A binder for this site on a rhodanese-like domain-containing protein has to cover a largely greasy surface of prolines, methionines, leucines and phenylalanines, spread over loops, strands and helices. Charged residues lie among them, so it must bury nonpolar surface without stranding a charge away from water.

Target sequence: MAVKQLEPGEAKAAMDEAENSVYLDVRTEMEFAQGHPQGAINIPIAVPGPAGMVPNPDFLNVVQKTLPDKEQPIFCGCQSGMRSQMAADLMARFGYSNLANVQGGFGGKVENGVLVVVGWRDSNLPVETDVNDSNSYAGIKARAES

The starting design is a 92-residue helical minibinder that meets the target with its second and third helices: SKEERIEELEDASRQLKRAAKKLRRRRRRSKDEEESDRLKRVLGQLKFLLAFIDVNIKIMKKAEDEDEDADEMTGWVINMVRFMLRKIKKAQ

Backbone model:
């Protein structure tokens, strides 16, 4: 199933038109805590392991328990767009049919010293820093595993 | 190189598939319900990792040049394969 590619402003507009849309932030818990799109929830695609970062082995289970409606509009975002592209492609493979990748992610994409895609942070879009039981990976994972 | 990274991912996939085969056989023979449930969960994690590898390879093949983020994700996979294979060994 094709994953839609949307710039941050396009994603915000689409989310505003869909009543039950979700911004799924697949960055680390640390990155999420430093700032994230308004209303985002955090389920990291990668987590710290013994020798560095590893794919989050609980990612799919937590997503499926937290977002059981596979037709729900889900907007995947990371820092620059690649981690969220991976996450969206994985979710599509497991039956999610209404996915978008937010190009440029939160922080934007830089290639050869040039900003090639402007991120959510720099697009005059709502940003939050609140981390609570409802939006954090810790809270989300605890509920998915209960 | 891209080709070398894809070969690393394909080797990781082969290792995980061999491990999954052994775990499925062990699960079929298990008379311990708790062991069977643990093996089911590990097999689910292997299914996810195999899907991650497939997607990573497709992203790399679609890219015209080396992609720094895709190289980083390949490193993540290799680390996780090592970890999971150790975890599977302990479950035996």
């Amino acid at each position: 199933m094709a994953v839609k590619q949307l710039e941050p402003g396009e994603a915000k507009a689409a989310m505003d038109e869909a009543e039950n849309s979700v911004y799924l932030d697949v960055r680390t818990e640390m990155e999420f805590a430093q700032g994230h799109p308004q209303g985002a929830i955090n389920i990291p695609i990668a987590v710290p392991g013994p020798a560095g970062m590893v794919p989050n082995p609980d990612f799919l289970n937590v997503v499926q328990k937290t977002l059981p409606d596979k037709e729900q509009p889900i907007f995947c975002g990371c820092q620059s767009g690649m981690r969220s592209q991976m996450a969206a492609d994985l979710m599509a493979r497991f039956g999610y049919s209404n996915l978008a990748n937010v190009q440029g992610g939160f922080g934007g994409k830089v290639e050869n010293g040039v900003l090639v895609v402007v991120g959510w942070r720099d697009s005059n879009l709502p940003v939050e820093t609140d981390v609570n039981d409802s939006n954090s990976y810790a809270g989300i994972k605890a509920r998915a595993e209960s | 190189s891209k080709e070398e990274r894809i070969e690393e991912l394909e080797d990781a996939s082969r290792q995980l598939k061999r491990a999954a085969k052994k775990l499925r056989r062990r699960r079929r023979r298990s008379k311990d319900e708790e062991e069977s449930d643990r093996l089911k969960r590990v097999l689910g994690q292997l299914k996810f990792l195999l899907a991650f590898i497939d997607v990573n390879i497709k992203i790399m093949k679609k890219a015209e040049d080396e992609d720094e983020d895709a190289d980083e994700m390949t490193g993540w996979v290799i680390n996780m394969v090592r970890f999971m294979l150790r975890k599977i060994k302990k479950a035996q």

Every structure and every effect on binding described here comes from a model's predictions, with nothing measured. Swaps are always in the binder, and each round is built on and compared with the best design so far.

## Round 1: F52Y, N56E, M73R, F83V

Together, these four swaps are predicted to diminish binding. Tyr52, Glu56 and Val83 keep their predecessors' partners. The clearest change is on helix 3, where Met73 lay against the target's Met82 and Met86, while Arg73 only grazes Met82. A charged group is a poor match for methionines, but the blame can't be assigned to one swap.

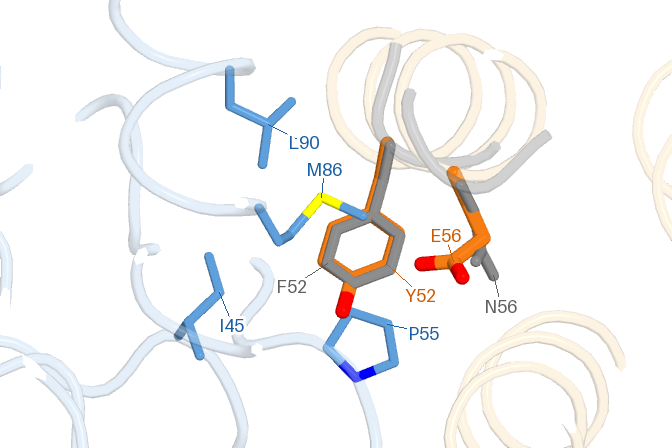
F52Y and N56E near the target's Ile45, Pro55, Met86 and Leu90, with old side chains gray, new ones orange and target residues blue. Here and below, any dashes link polar atoms that lie close in one sampled model; the text follows the consensus of the predictions, so the two can differ.

## Round 2: F48A

This swap alone ranks worse. Phe48, on helix 2, rests against the target's Phe59, Leu60 and Leu90, and alanine makes no lasting contact. A methyl group presumably leaves most of that hydrophobic patch uncovered.

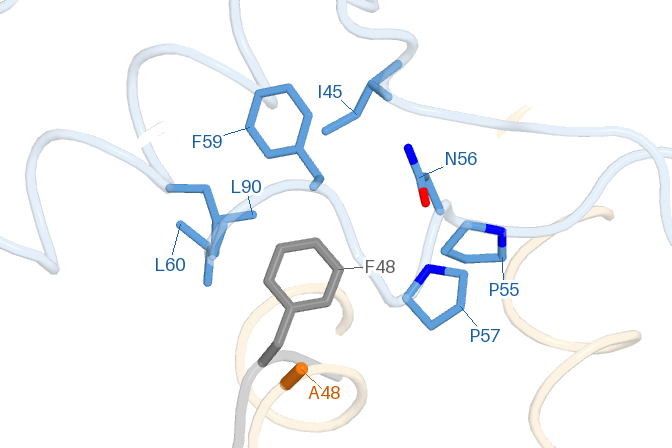
F48A with the target's Ile45, Pro55, Asn56, Pro57, Phe59, Leu60 and Leu90.

## Round 3: Q45D, F48A, A51L, M80F

Predicted binding is essentially unchanged, and the starting design stays. Ala48 again gives up the ring's contacts, and Asp45 only brushes the target's Pro57. Leu51 keeps the target's Phe94, while Phe80 holds Val54 and Pro55 but loses Pro57. These two larger side chains may offset the missing ring, though neither is tested alone.

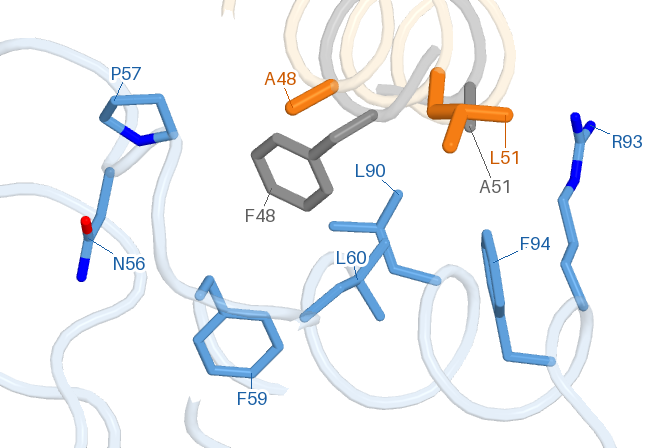
F48A and A51L near the target's Phe59, Leu60, Leu90 and Phe94.

## Round 4: K47E, A51G, F52Y, F83R

The combination is computed to be unfavorable. The binder's Lys47 and Ala51 both lean on the target's Phe94, and neither replacement does. Tyr52 loses the target's Leu90, while Arg83 still meets Pro50. Uncovering Phe94 is one plausible cost, and glycine may also loosen helix 2.

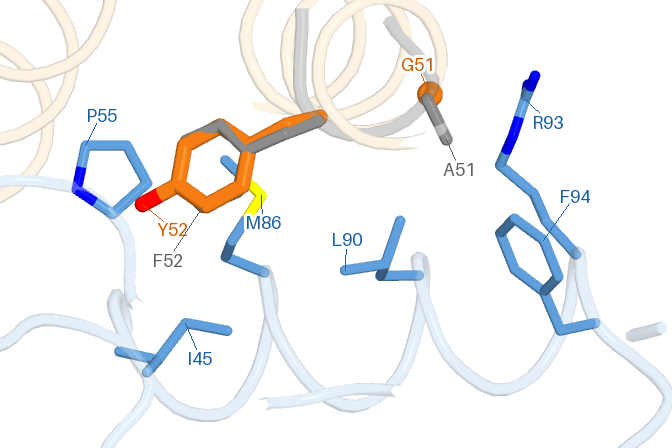
F52Y and A51G near the target's Pro55, Met86, Leu90 and Phe94.

## Round 5: M80I

The design ranks about the same, so Met80 stays. On helix 3, methionine spans the target's Val54, Pro55 and Pro57, whereas the shorter, branched isoleucine reaches only Val54. The binder's Phe48 picks up the target's Pro55 and Asn56, which may make up the difference.

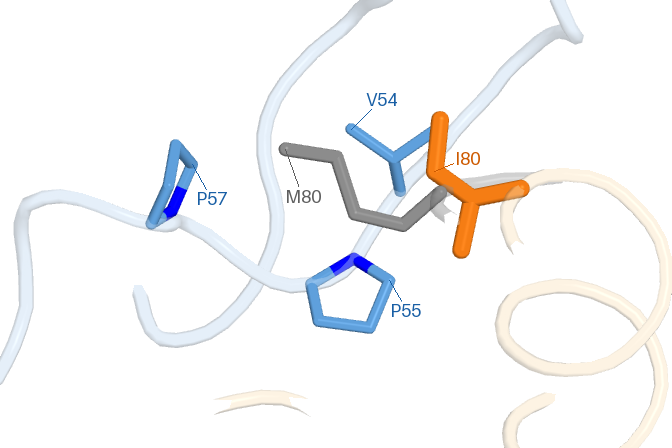
M80I with the target's Val54, Pro55 and Pro57.

## Round 6: V77A

This swap is predicted to boost binding, and it is carried forward. The contacts don't explain why. Valine and alanine alike only skim the target's Pro55, and the binder's Phe48 and Leu49 each lose a partner. Alanine's greater preference for helices might steady helix 3, but that is a guess.

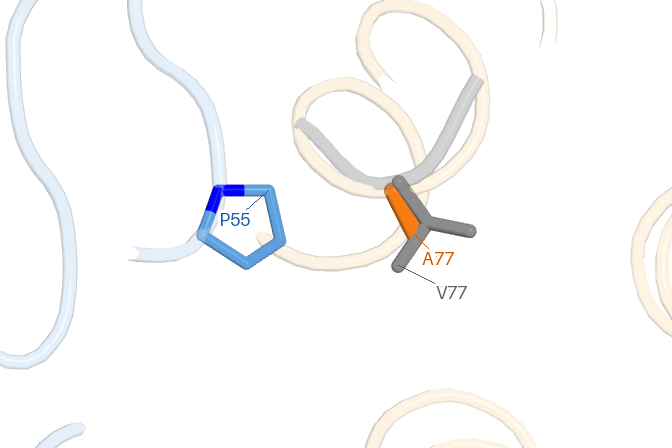
V77A beside the target's Pro55.

## Round 7: K22R, I59K, M80L, K87R

With these four, predicted binding is improved, and all join Ala77 in the best design so far. Leu80 covers the target's Val54, Pro55 and Pro57 just as methionine did. Lys59 gives up isoleucine's contacts with the target's Met82 and Met86, and positions 22 and 87 stay off the interface.

Elsewhere, the binder's Gln45 gains a hydrogen bond to the target's Asp58, and Phe48 adds the target's Ile45 and Leu60, while Val55 and Asn56 shed some contacts. The binder may be seated better around Phe48, but no single swap can take the credit.

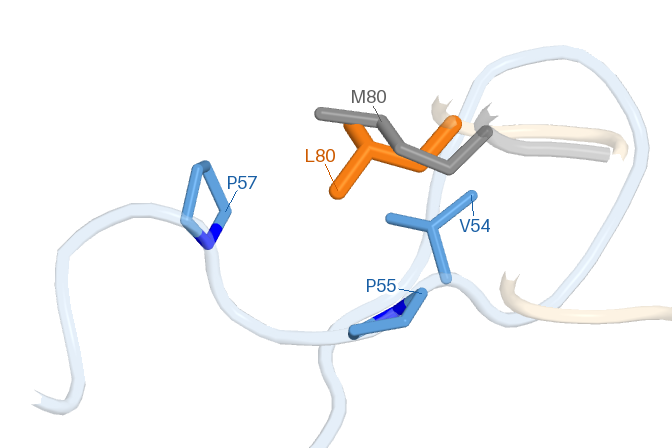
M80L with the target's Val54, Pro55 and Pro57.

## Round 8: E10Q

Removing this charge leaves predicted binding much as it was, and the swap is not kept. Position 10, on helix 1, has no persistent contact with the target as either glutamate or glutamine.

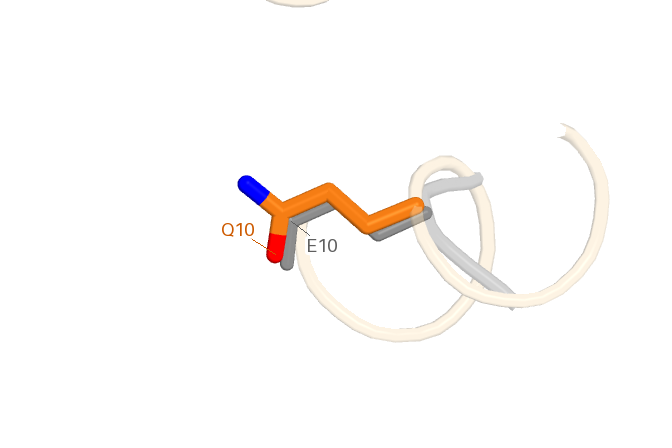
E10Q, with no target residue close enough to draw.

## Round 9: R41S, F48A, A51L, D65G

This design is far less likely to bind, by the model. It yields no reliable bound arrangement, so only what was removed can be described. Arg41 formed a salt bridge with the target's Glu145, despite sitting near Lys141. Phe48 touched a broad patch including the target's Pro55, Phe59 and Leu90, while Asp65 lay in a loop off the interface. Leu51 accompanies Ala48 as in round 3, but this time the set is not tolerated.

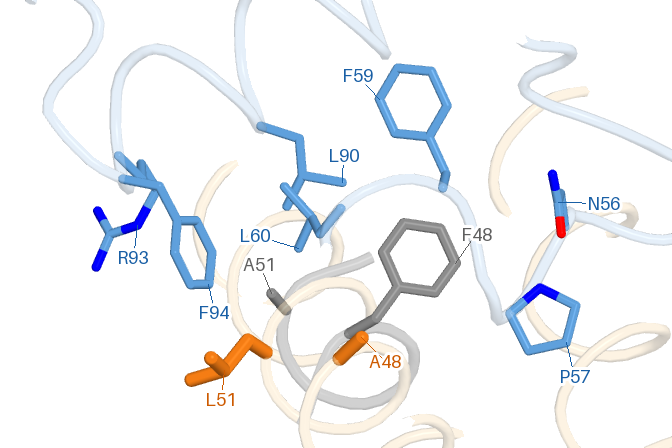
F48A and A51L near the target's Pro57, Phe59, Leu90 and Phe94.

## Round 10: F48A

Tried alone on the current design, this swap ranks far worse. Phe48 now nestles among the target's Ile45, Pro55, Asn56, Pro57, Phe59, Leu60 and Leu90, and alanine manages only glancing contact with the two leucines. The penalty is larger than in round 2, probably because more of the interface now rests on this ring. Its loss could account for much of round 9.

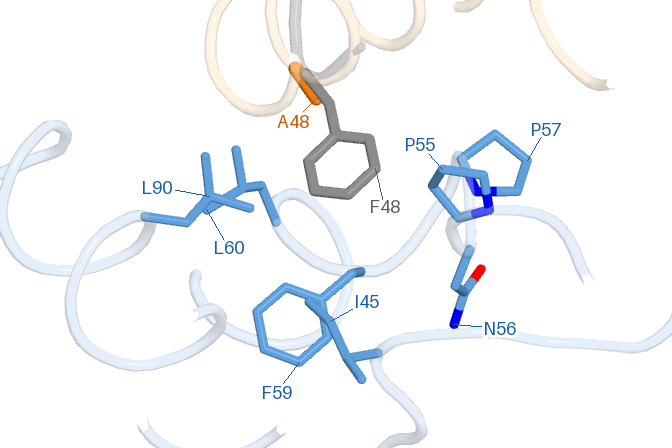
F48A with the target's Ile45, Pro55, Asn56, Pro57, Phe59, Leu60 and Leu90.

## Round 11: M60I

The swap is computed to be roughly neutral, and Met60 stays. Although position 60 is on helix 2, neither side chain engages the target, so this hydrophobic exchange has little to act on.

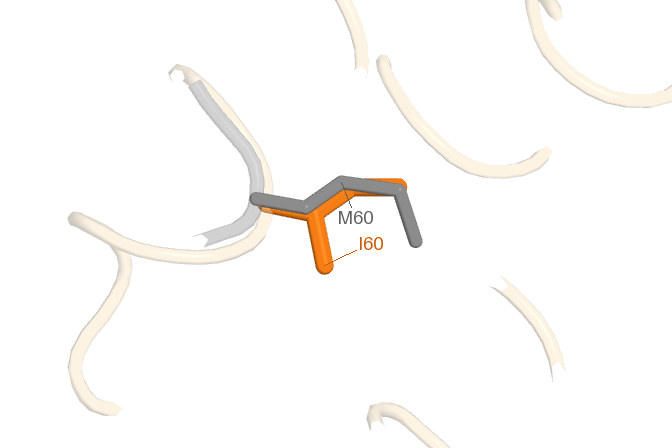
M60I, with no target residue near enough to show.

## Round 12: F52Y

Adding this hydroxyl is predicted to diminish binding. Both rings on helix 2 lie against the target's Pro55, Met86 and Leu90, though the binder's Leu80 now loses the target's Pro57. A likely reason is that the hydroxyl enters greasy surroundings without gaining a hydrogen bond. The same swap may have contributed in rounds 1 and 4.

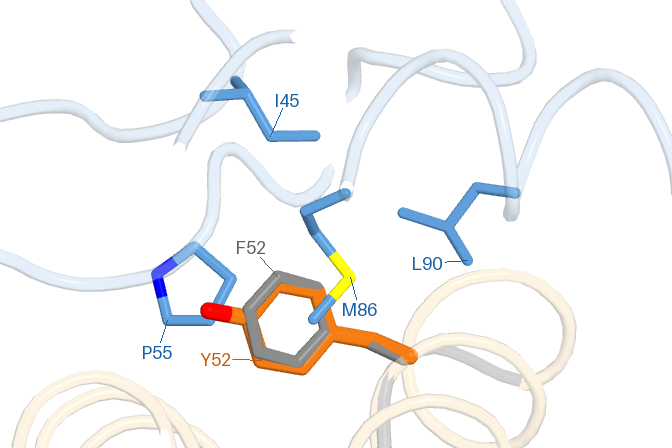
F52Y with the target's Ile45, Pro55, Met86 and Leu90.

## Round 13: R14K

Predicted binding is about the same, and Arg14 stays. The swap preserves a positive charge on helix 1, where neither residue holds on to the target.

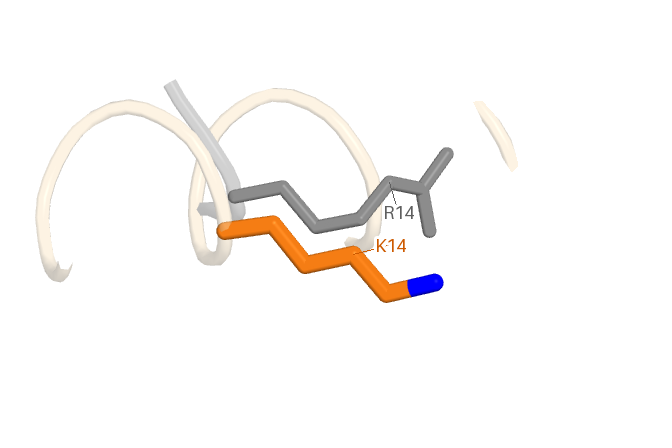
R14K, with no target residue in drawing range.

## Round 14: K47Q, N56A, E72I, L80K

Predicted binding is sharply reduced. Gln47 keeps the target's Phe94, and positions 56 and 72 lose only faint contacts with its methionines. Lys80 reaches the target's Val54 and Pro57 but not Pro55, and the binder's Phe48 slips off both prolines. Putting a charge on this nonpolar stretch is the leading suspect, though the swap is not isolated.

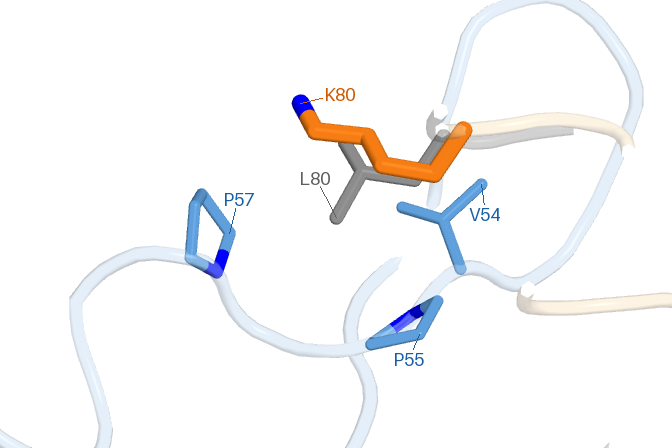
L80K with the target's Val54, Pro55 and Pro57.

## Round 15: A51M, V55Y, D69L, W76M

These swaps are computed to be strongly unfavorable. Some contacts are added: Met51 reaches the target's Arg93 as well as Phe94, and Tyr55 hydrogen-bonds to its Asp89. Leu69 stays on the target's Met82. However, Trp76 stretched across the target's Ala46, Met53, Val54, Pro55 and Arg83, and methionine drops Ala46 and Arg83. The binder's Phe48 also loses the target's Ile45 and Pro55. Removing the broad indole could be responsible, as could crowding from the bigger residues on helix 2.

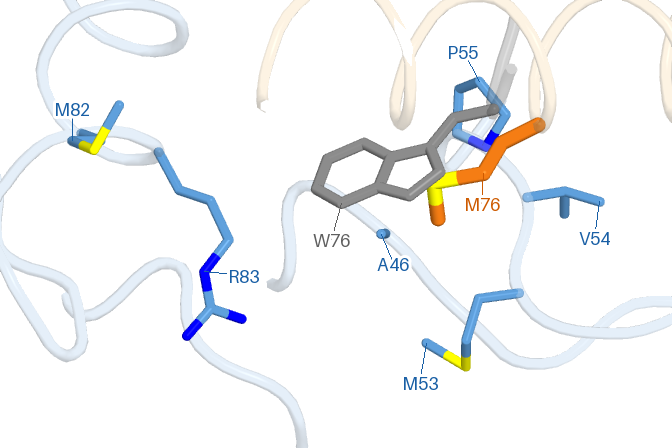
W76M with the target's Ala46, Met53, Val54, Pro55, Met82 and Arg83.

## Round 16: F52L

With leucine here, the design ranks far worse. It still touches the target's Pro55, Met86 and Leu90, but the binder's Phe48 loses Pro55, and its Asp69 and Met73 both come off the target's Met82. Hydrophobicity alone seems insufficient: the flat, larger ring may fill the space in a way that keeps both helices seated.

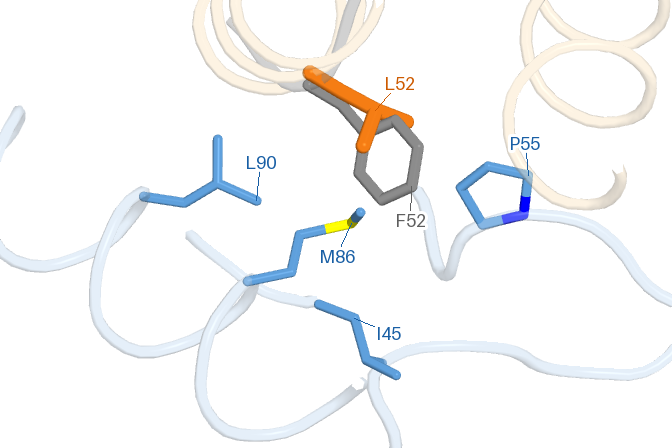
F52L with the target's Ile45, Pro55, Met86 and Leu90.

## What this target wants

The best design overall comes from round 7 and carries K22R, I59K, V77A, M80L and K87R. It ranks far better than the start, and its predicted interface is confident.

Final sequence: SKEERIEELEDASRQLKRAAKRLRRRRRRSKDEEESDRLKRVLGQLKFLLAFIDVNIKKMKKAEDEDEDADEMTGWAINLVRFMLRRIKKAQ

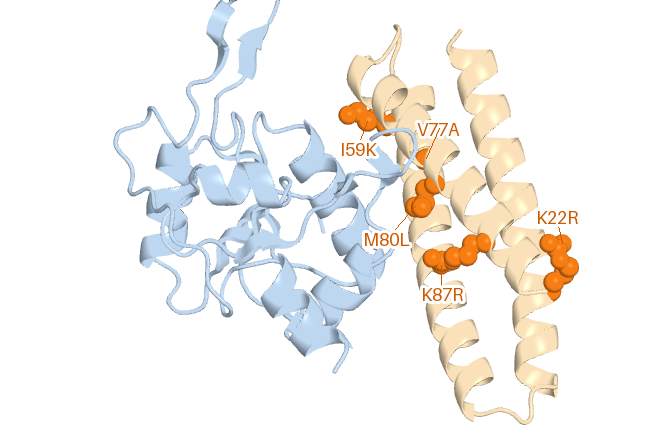
The final complex, with the target pale blue, the binder pale orange and the side chains that differ from the start as orange spheres.

The predictions most clearly favor two phenylalanines on the binder's helix 2. Phe48 covers the patch around the target's Phe59, Leu60 and Leu90, and Phe52 sits among its Pro55, Met86 and Leu90. On helix 3, they favor alanine over valine at 77. With weaker evidence from combined swaps, they favor a broad aromatic at 76, methionine at 73 against the target's methionines, and a nonpolar side chain such as leucine at 80.

Around this core, the modelled binder pairs Arg41 with the target's Glu145, Gln45 with Asp58 and Asp54 with Arg93, while its Lys47 and Ala51 cover Phe94. None of these is tested alone.

The predictions argue against trimming Phe48 to alanine, against tyrosine or leucine at 52 and, more tentatively, against charges at 73 or 80. Mild swaps off the interface, at 10, 14 and 60, make little computed difference.